Reading side chains at an antibody interface with a SAM domain

The target is a SAM domain-containing protein from Protostomia, possibly just one domain of it: MHVAPAAARCAEPSQWSIEEVVQHISDTDTGLGAYLDLFRRHEIDGKAFLLLNSEMMMKYMGLKLGPVLKLCNIIEKLRARLK

The starting binder is an antibody Fv with heavy and light variable domains: VH: EVQLVQSGPEVKKPGASIKVSCRASGYTFTLAVITWVRQAPGQGLEWMGWINPDTGVTNSAQKFQGRVTMTTDTSTSTAYMEVRSLRSDDTAVYYCAREEFSASTLDLEEYWGQGTLVTVSS VL: DIVMTQSPLSLPVTLGQPASISCRSSRGLEDILGNVSLNWFQQRPGQSPRRLIHNVSIRDSGVPDRFSGSGSRTDFTLKISRVEAEDVGVYYCMQSSFSPYTFGQGTKVEIK

This is the structural model for those sequences.
Amino acid sequence: MHVAPAAARCAEPSQWSIEEVVQHISDTDTGLGAYLDLFRRHEIDGKAFLLLNSEMMMKYMGLKLGPVLKLCNIIEKLRARLK
Amino acid sequence: EVQLVQSGPEVKKPGASIKVSCRASGYTFTLAVITWVRQAPGQGLEWMGWINPDTGVTNSAQKFQGRVTMTTDTSTSTAYMEVRSLRSDDTAVYYCAREEFSASTLDLEEYWGQGTLVTVSS
Amino acid sequence: DIVMTQSPLSLPVTLGQPASISCRSSRGLEDILGNVSLNWFQQRPGQSPRRLIHNVSIRDSGVPDRFSGSGSRTDFTLKISRVEAEDVGVYYCMQSSFSPYTFGQGTKVEIK
Repeated sequence: MHVAPAAARCAEPSQWSIEEVVQHISDTDTGLGAYLDLFRRHEIDGKAFLLLNSEMMMKYMGLKLGPVLKLCNIIEKLRARLK
Repeated sequence: EVQLVQSGPEVKKPGASIKVSCRASGYTFTLAVITWVRQAPGQGLEWMGWINPDTGVTNSAQKFQGRVTMTTDTSTSTAYMEVRSLRSDDTAVYYCAREEFSASTLDLEEYWGQGTLVTVSS
Repeated sequence: DIVMTQSPLSLPVTLGQPASISCRSSRGLEDILGNVSLNWFQQRPGQSPRRLIHNVSIRDSGVPDRFSGSGSRTDFTLKISRVEAEDVGVYYCMQSSFSPYTFGQGTKVEIK
């Protein structure tokens, strides 16, 4: 377990910072590491992350279908926690 | 303030080519796609394609893929659209538009250039 | 190519009254991930187009709440709850679910 007291991730995904979003993606699927900077450049925080869809990721962020499907699954699971 | 300023109107003969420019300001050029749409006089809108300035990836209508080239120059924040082998039915106003997901508004944002009239006549 | 058919093509309206524009696609617009990318644009006389609605029902930033979009699969509607003088222009639906993106033929809204 890799947790520092000052860097502990917020329990509510909608309140995550950009770096908390990036950390969640990295923790969930290490194969997505090449795409983490795109989330920083586009300033995708928790609120924005929960709103992303496939068109946004493919067209505006330039992601290919494979990574997009993986990210959509991650986002769907996070959305399910908010219900 | 987001602005897209396009090059001025042009008159061309059939067979010539035209390169329309679209200079962007007021946002980070590489974070938004540039879409090109044309409108023949008195007619509706026709999508031509888009380009992602960060990746260079394009998506365009098949009818244009042999004659239209979309490019960007990130050092000048300028998008270009070139139409070769012009025909009279290429007479239109050509628009560029910027599309971006904005984290600040949590929504898609869009801005349009003023349009560039290209007239193709013999 | 997906054909987008608008109805009516000409829509004279009375100030303060509601207006409704229909758009039908030749195929369902749901992509592989379940998203429907149906958009509405306004073009005032002599101006560049402006997007009003994206993803069927989501208003773009700065668009008045008198504009609303609805629909599913192949049948979509733009509504203006109370028409104002500034609403004169041509309205286009556009699908961006599948390349090539395609516009409807436009609906000219004018005050009678």

The site is largely helical. The heavy chain faces target Arg41 and His42 and a stretch running from Glu43 to Tyr60, while the light chain meets target Asn53, Ser54 and Glu55 and reaches toward the helix carrying Leu69. Residues are numbered sequentially along each chain, without a standard antibody scheme, and binder residues are marked heavy or light.

Every structure and binding outcome here comes from computation, and nothing has been measured. Each mutant is compared with the parent sequence, meaning the best design up to that point.

1. Q: What does light S96H do in CDR-L3, where the serine only grazes target Glu55? A: Predicted binding is about the same, and the parent sequence stays. The histidine forms a hydrogen bond to Glu55, but light Ser37 loses its own bond to that residue. One donor seems simply to take over from another.

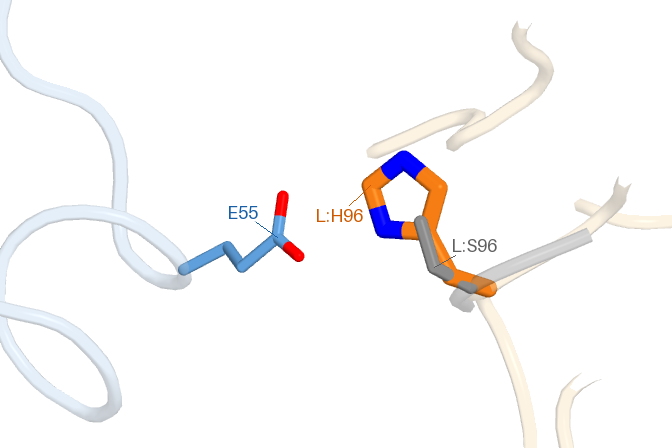
Light S96H near target Glu55, with the old side chain in gray, the new one in orange and the target's residues in blue. Here and below, any dashes link polar atoms that lie close in one sampled model; the description keeps to bonds found in a majority of the models.

2. Q: Heavy Phe101 in CDR-H3 rests against target Ile44, Ala48 and Met56. How does F101V fare? A: The replacement is computed to be unfavorable and is dropped. The mutant has no reliable pose from which to read contacts. Valine is probably too short to span the hydrophobic patch that the ring covers.

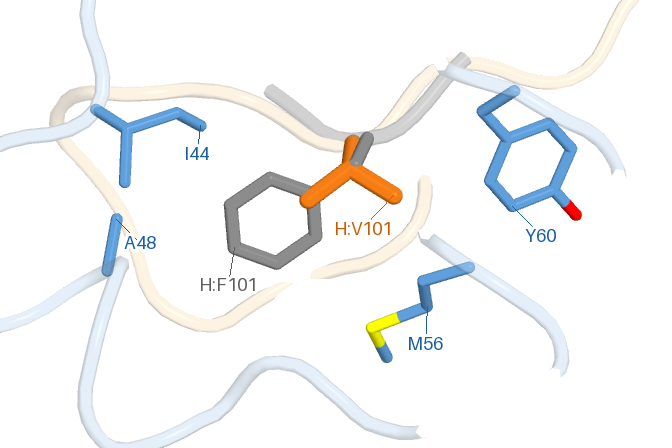
Heavy F101V with target Ile44, Ala48, Met56 and Tyr60.

3. Q: In CDR-H1, heavy Leu31 lies against target Arg41 and His42. What happens with L31D? A: This mutant scores below the parent sequence and cannot be placed on the target with confidence. An aspartate could in principle pair with the arginine, but the result suggests that leucine's shape and nonpolar surface matter more here.

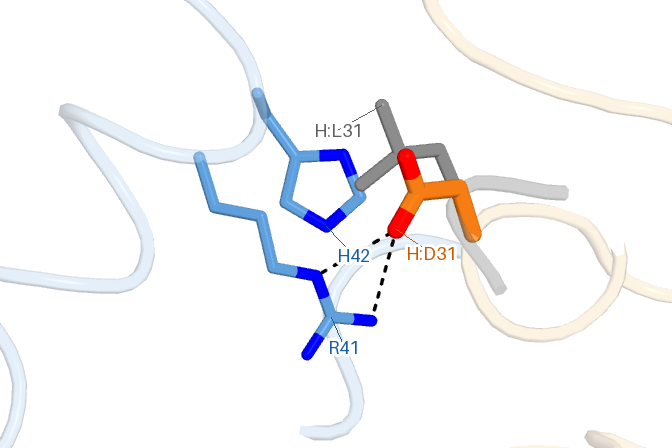
Heavy L31D beside target Arg41 and His42.

4. Q: Heavy Asp54 in CDR-H2 forms a salt bridge with target Arg41. What is the effect of D54Y? A: It is predicted to improve binding, and the mutant becomes the parent sequence. The tyrosine packs against Arg41, heavy Thr30 gains a hydrogen bond to the same arginine, and heavy Phe101 reaches target Leu52. Aromatic rings pair well with arginine's flat, charged end, which may be worth more than a salt bridge competing with water.

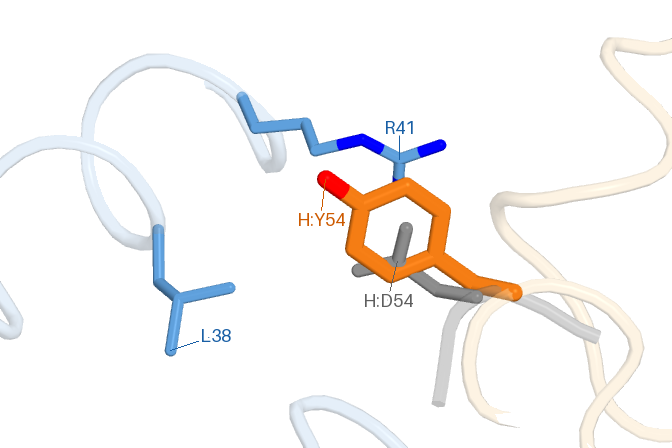
Heavy D54Y with target Leu38 and Arg41.

5. Q: Does L108I change anything in CDR-H3, where heavy Leu108 contacts target Met56 and Tyr60? A: The calculation finds little difference, so leucine is retained. Isoleucine touches the same residues, although heavy Phe101 slips away from target Leu52. This position appears to accept either branching pattern in a hydrophobic side chain of this size.

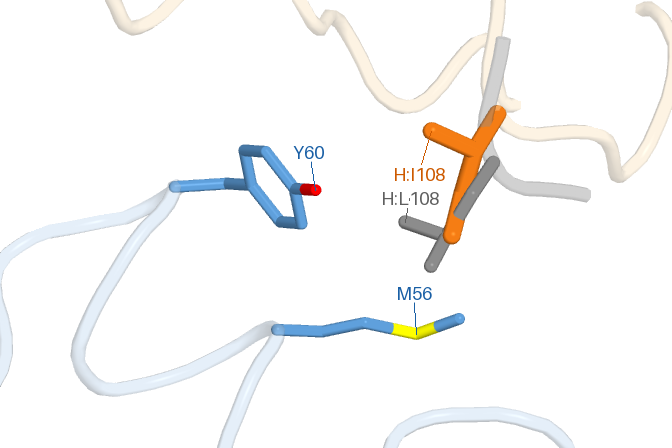
Heavy L108I against target Met56 and Tyr60.

6. Q: Heavy Phe101 now covers target Ile44, Ala48, Leu52 and Met56. What comes of F101L? A: The mutant is predicted to bind more weakly and is set aside. Leucine keeps Ile44 and Met56 but misses Ala48 and Leu52. Heavy Ala103 picks up target Ile44, while light Leu33 leaves target Leu69. Together with the valine result, this suggests that the patch needs the breadth of a ring as well as a greasy surface.

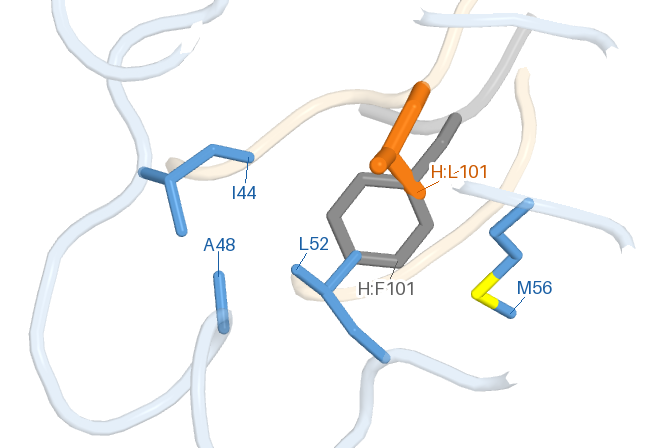
Heavy F101L among target Ile44, Ala48, Leu52 and Met56.

7. Q: With heavy Tyr54 lying against target Arg41, how does Y54I compare? A: It is strongly disfavored by the calculation, and tyrosine stays. No trustworthy pose emerges. Hydrophobicity alone is evidently insufficient, perhaps because isoleucine offers the arginine neither a flat face nor an opposite charge.

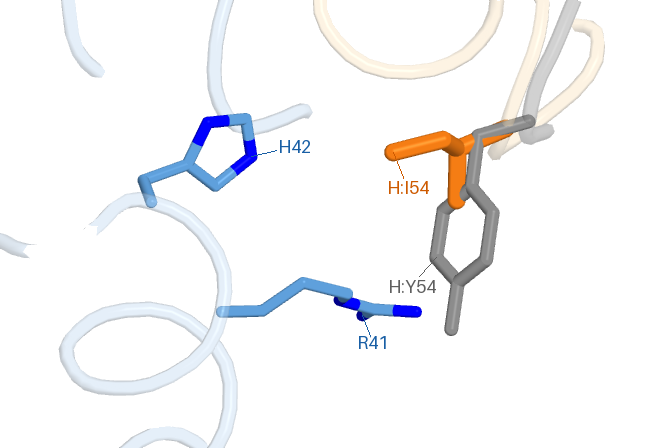
Heavy Y54I near target Arg41 and His42.

8. Q: What about Y54H at the same contact between heavy Tyr54 and target Arg41? A: The mutant scores about level with the parent sequence, which remains in place. Histidine packs against Arg41 and also hydrogen bonds to it. Since tyrosine and histidine both outscore aspartate and isoleucine, a flat ring is the likely common ingredient.

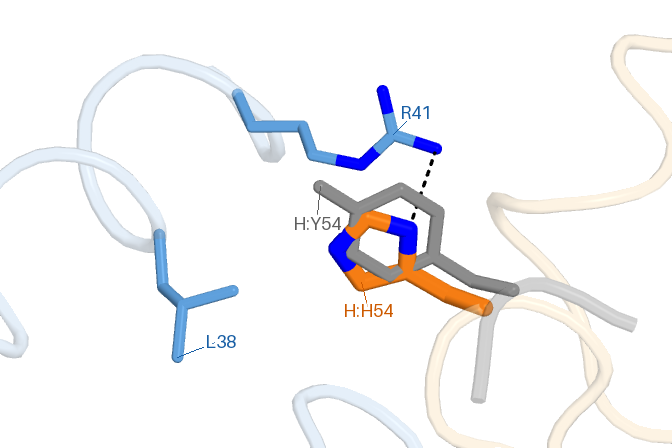
Heavy Y54H with target Leu38 and Arg41.

9. Q: In the current model, light Asn35 of CDR-L1 only brushes target Asn53, Ser54 and Glu55. What does N35D do? A: This replacement is favored by the calculation and joins the parent sequence. The aspartate packs against Asn53 and forms a salt bridge with target Arg79, a plausible source of the gain, since it adds charge with hardly any change in size. Other contacts shift too. Heavy Trp50, Glu99 and Phe101 gain packing with target Met58, Lys59 and Tyr60, respectively. Heavy Leu31 lets go of target His42, heavy Phe101 of target Leu52, and light Leu33 of target Ser54.

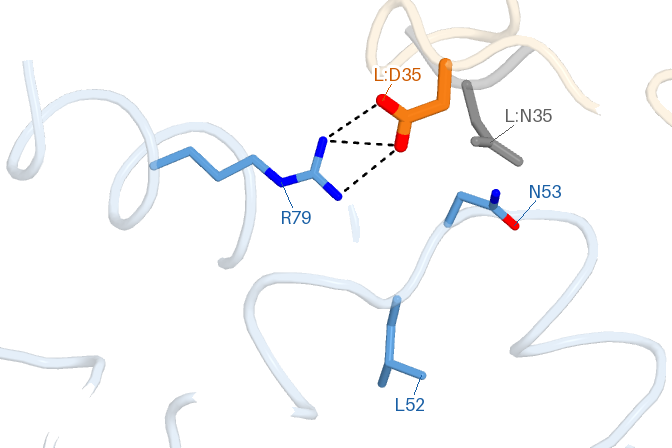
Light N35D with target Leu52, Asn53 and Arg79, the old binder laid onto the new pose.

10. Q: Light Asp31 in CDR-L1 hydrogen bonds to target Ser54, including its backbone. How does D31I turn out? A: Predicted binding barely moves, and the replacement is not kept. The isoleucine settles against target Asn53, and light Ile32 against Ser54. Meanwhile light Asp35 loses its bridge to target Arg79, light Ser96 its bond to target Glu55, and heavy Glu99 its packing with target Lys59. New nonpolar contact may roughly offset the lost polar pairings.

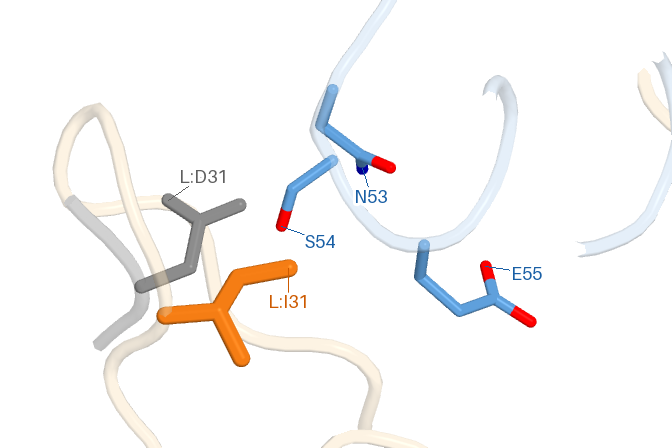
Light D31I beside target Asn53, Ser54 and Glu55.

11. Q: Heavy Leu106 in CDR-H3 sits on target Lys47, Ala48 and Leu51. What follows from L106R? A: The change is computed to be roughly neutral, leaving the parent sequence as it is. Arginine forms a salt bridge with target Asp45 and still packs against Lys47, but it brings a positive charge close to that lysine and gives up Ala48 and Leu51. The attraction and its costs probably cancel.

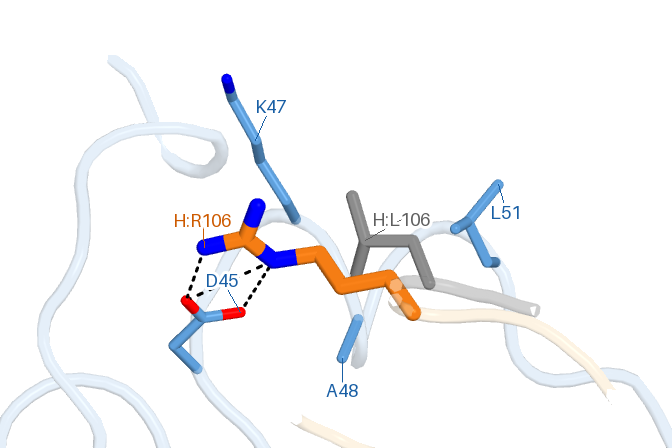
Heavy L106R with target Asp45, Lys47, Ala48 and Leu51.

12. Q: In the present parent sequence, light Ser96 hydrogen bonds to target Glu55. What does S96H do in this setting? A: It is predicted to impair binding, so serine stays. Histidine keeps the bond and adds packing against Glu55, and heavy Leu108 and light Leu33 gain contacts. However, heavy Thr30 loses its backbone bond to target Arg41, heavy Trp50 leaves target Met58, and heavy Tyr54 leaves target Leu38. The larger side chain may nudge the whole Fv, showing how a replacement that is neutral in one background can be costly in another.

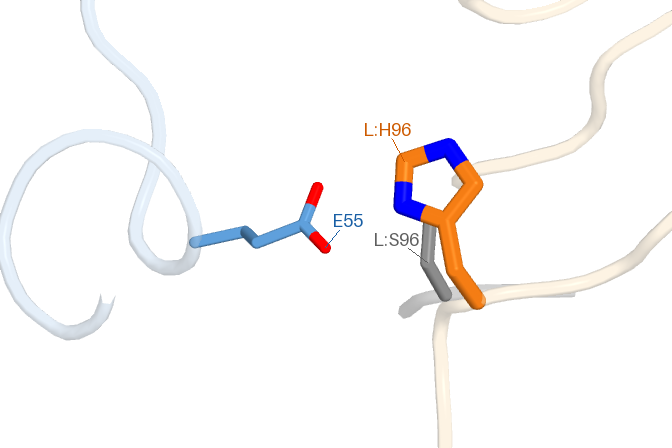
Light S96H next to target Glu55.

13. Q: Heavy Ser102 in CDR-H3 has no persistent contact with the target. What is the result of S102K? A: The mutant is predicted to bind more tightly and becomes the parent sequence. The lysine makes no lasting contact either. Neighboring heavy Ala103 gains packing with target Ile44, and light Asp31 loses its bond to the backbone of target Ser54. These contacts do not clearly explain the gain, though loop shape or longer-range electrostatics could contribute.

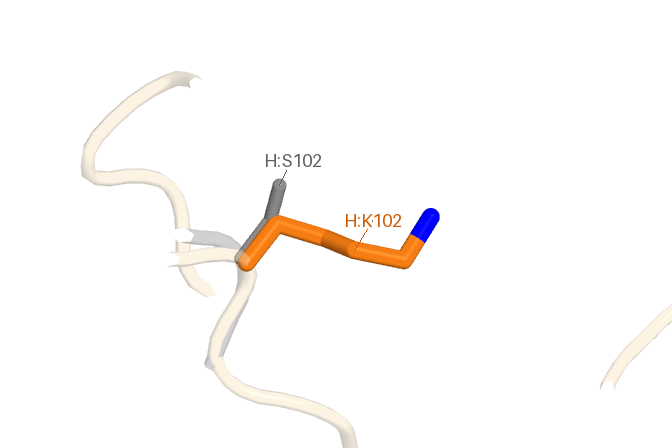
Heavy S102K, with no target residue close enough to be drawn.

14. Q: Heavy Asn52 in CDR-H2 hydrogen bonds to the backbone of target Lys59 and Tyr60 and touches Gly62. How is N52W received? A: It scores far below the parent sequence and is discarded. The calculation yields no dependable pose. A compact amide suits the exposed backbone at the end of a helix, whereas tryptophan probably crowds the spot and cannot reproduce those bonds.

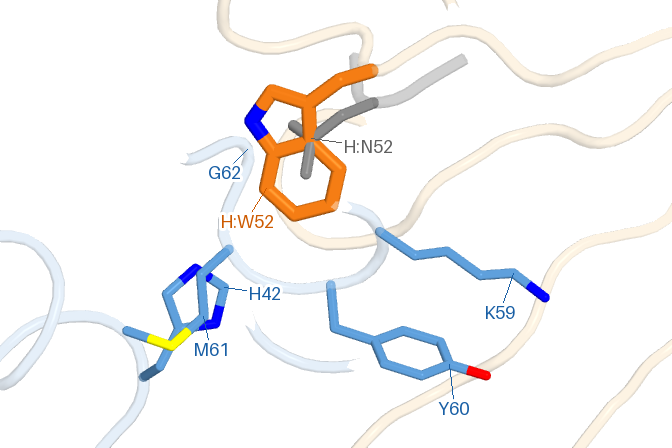
Heavy N52W with target His42, Lys59, Tyr60, Met61 and Gly62.

15. Q: Heavy Thr30 in CDR-H1 hydrogen bonds to target Arg41, partly through its own backbone. Where does T30P lead? A: The calculation disfavors it, and threonine remains. Proline hardly reaches Arg41. Light Asp31 regains the backbone of target Ser54, but heavy Glu99 and light Tyr101 lose packing with target Lys59 and Glu55, respectively. Proline has no hydroxyl and restricts the backbone, which likely spoils the hold on the arginine.

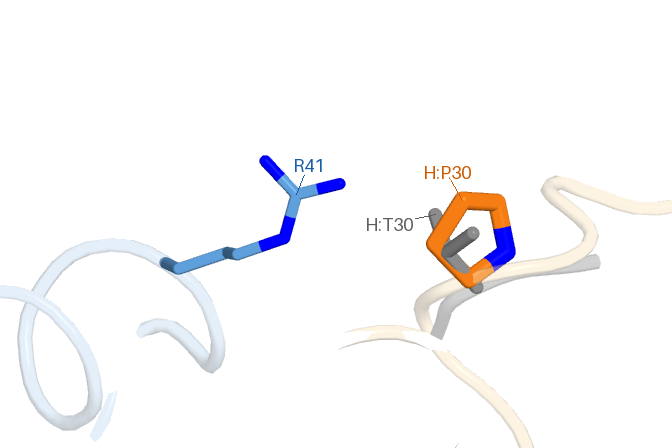
Heavy T30P beside target Arg41.

16. Q: Light Ser37 in CDR-L1 makes only glancing contact with target Asn53 and Glu55. What does S37L bring? A: Weaker binding is predicted, and the mutant is not carried forward. Leucine packs against Glu55, heavy Glu99 trades packing with target Lys59 for contact with target Tyr60, and light Leu33 returns to target Ser54. Heavy Trp50 and Phe101 lose target Met58 and Ala48, respectively. Nonpolar bulk beside a carboxylate may be a poor match that also unsettles the heavy chain.

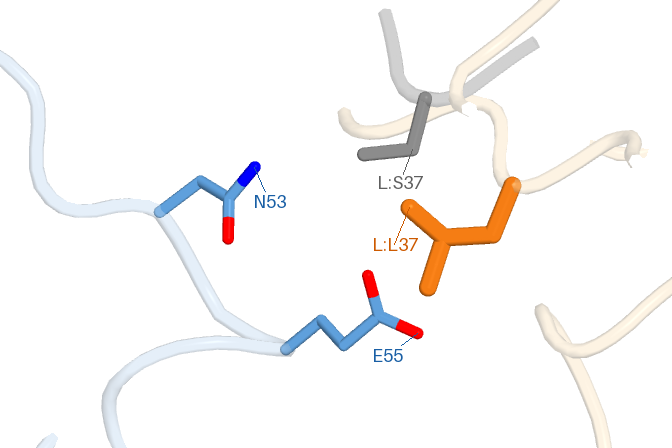
Light S37L near target Asn53 and Glu55.

17. Q: Heavy Leu31 now packs against target Arg41 alone. How does L31I perform? A: The replacement is computed to be unfavorable, so leucine is kept. Isoleucine touches both Arg41 and target His42, and light Ser37 gains a hydrogen bond to target Asn53, while heavy Glu99 loses packing with target Lys59. The contacts offer no clear reason. With aspartate also scoring lower, the position may depend on leucine's particular shape.

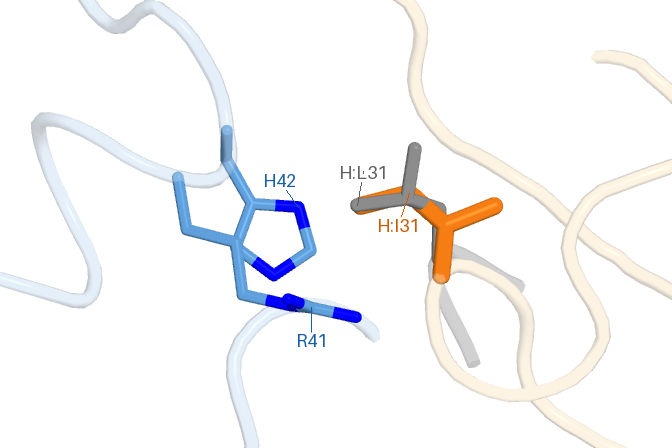
Heavy L31I with target Arg41 and His42.

The best design overall carries heavy D54Y/S102K and light N35D. It scores far above the starting antibody, and its interface is predicted with confidence.

Its sequence is: VH: EVQLVQSGPEVKKPGASIKVSCRASGYTFTLAVITWVRQAPGQGLEWMGWINPYTGVTNSAQKFQGRVTMTTDTSTSTAYMEVRSLRSDDTAVYYCAREEFKASTLDLEEYWGQGTLVTVSS VL: DIVMTQSPLSLPVTLGQPASISCRSSRGLEDILGDVSLNWFQQRPGQSPRRLIHNVSIRDSGVPDRFSGSGSRTDFTLKISRVEAEDVGVYYCMQSSFSPYTFGQGTKVEIK

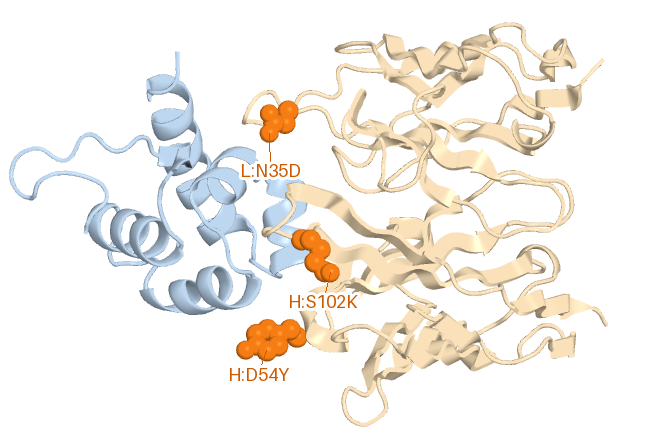
The whole final complex, with the target in pale blue, the binder in pale orange and the side chains that differ from the start as orange spheres.

So what does this target want? Around target Arg41, the predictions favor a flat ring at heavy 54, either tyrosine or histidine, along with a hydrogen-bonding threonine at heavy 30 and leucine at heavy 31. On the patch formed by target Ile44, Ala48, Met56 and Tyr60, they favor the broad ring of heavy Phe101, with leucine or isoleucine nearby at heavy 108. The backbone of target Lys59 and Tyr60 suits the small amide of heavy Asn52, while heavy Val33, Trp50 and Glu99 surround that lysine in the model.

On the light chain, the predictions favor aspartate at 35 facing target Arg79, and small serines at 37 and 96 near target Glu55. Light Leu33 lies along the target helix from Cys72 to Arg79, though no replacement tests it. Lysine is preferred to serine at heavy 102 for unclear reasons, while heavy 106 and light 31 each tolerate a very different side chain.

The calculations argue against smaller aliphatic residues at heavy 101, isoleucine at heavy 54, aspartate or isoleucine at heavy 31, proline at heavy 30, and added bulk at heavy 52 or beside target Glu55. An extra contact or a nearby opposite charge does not by itself ensure better predicted binding.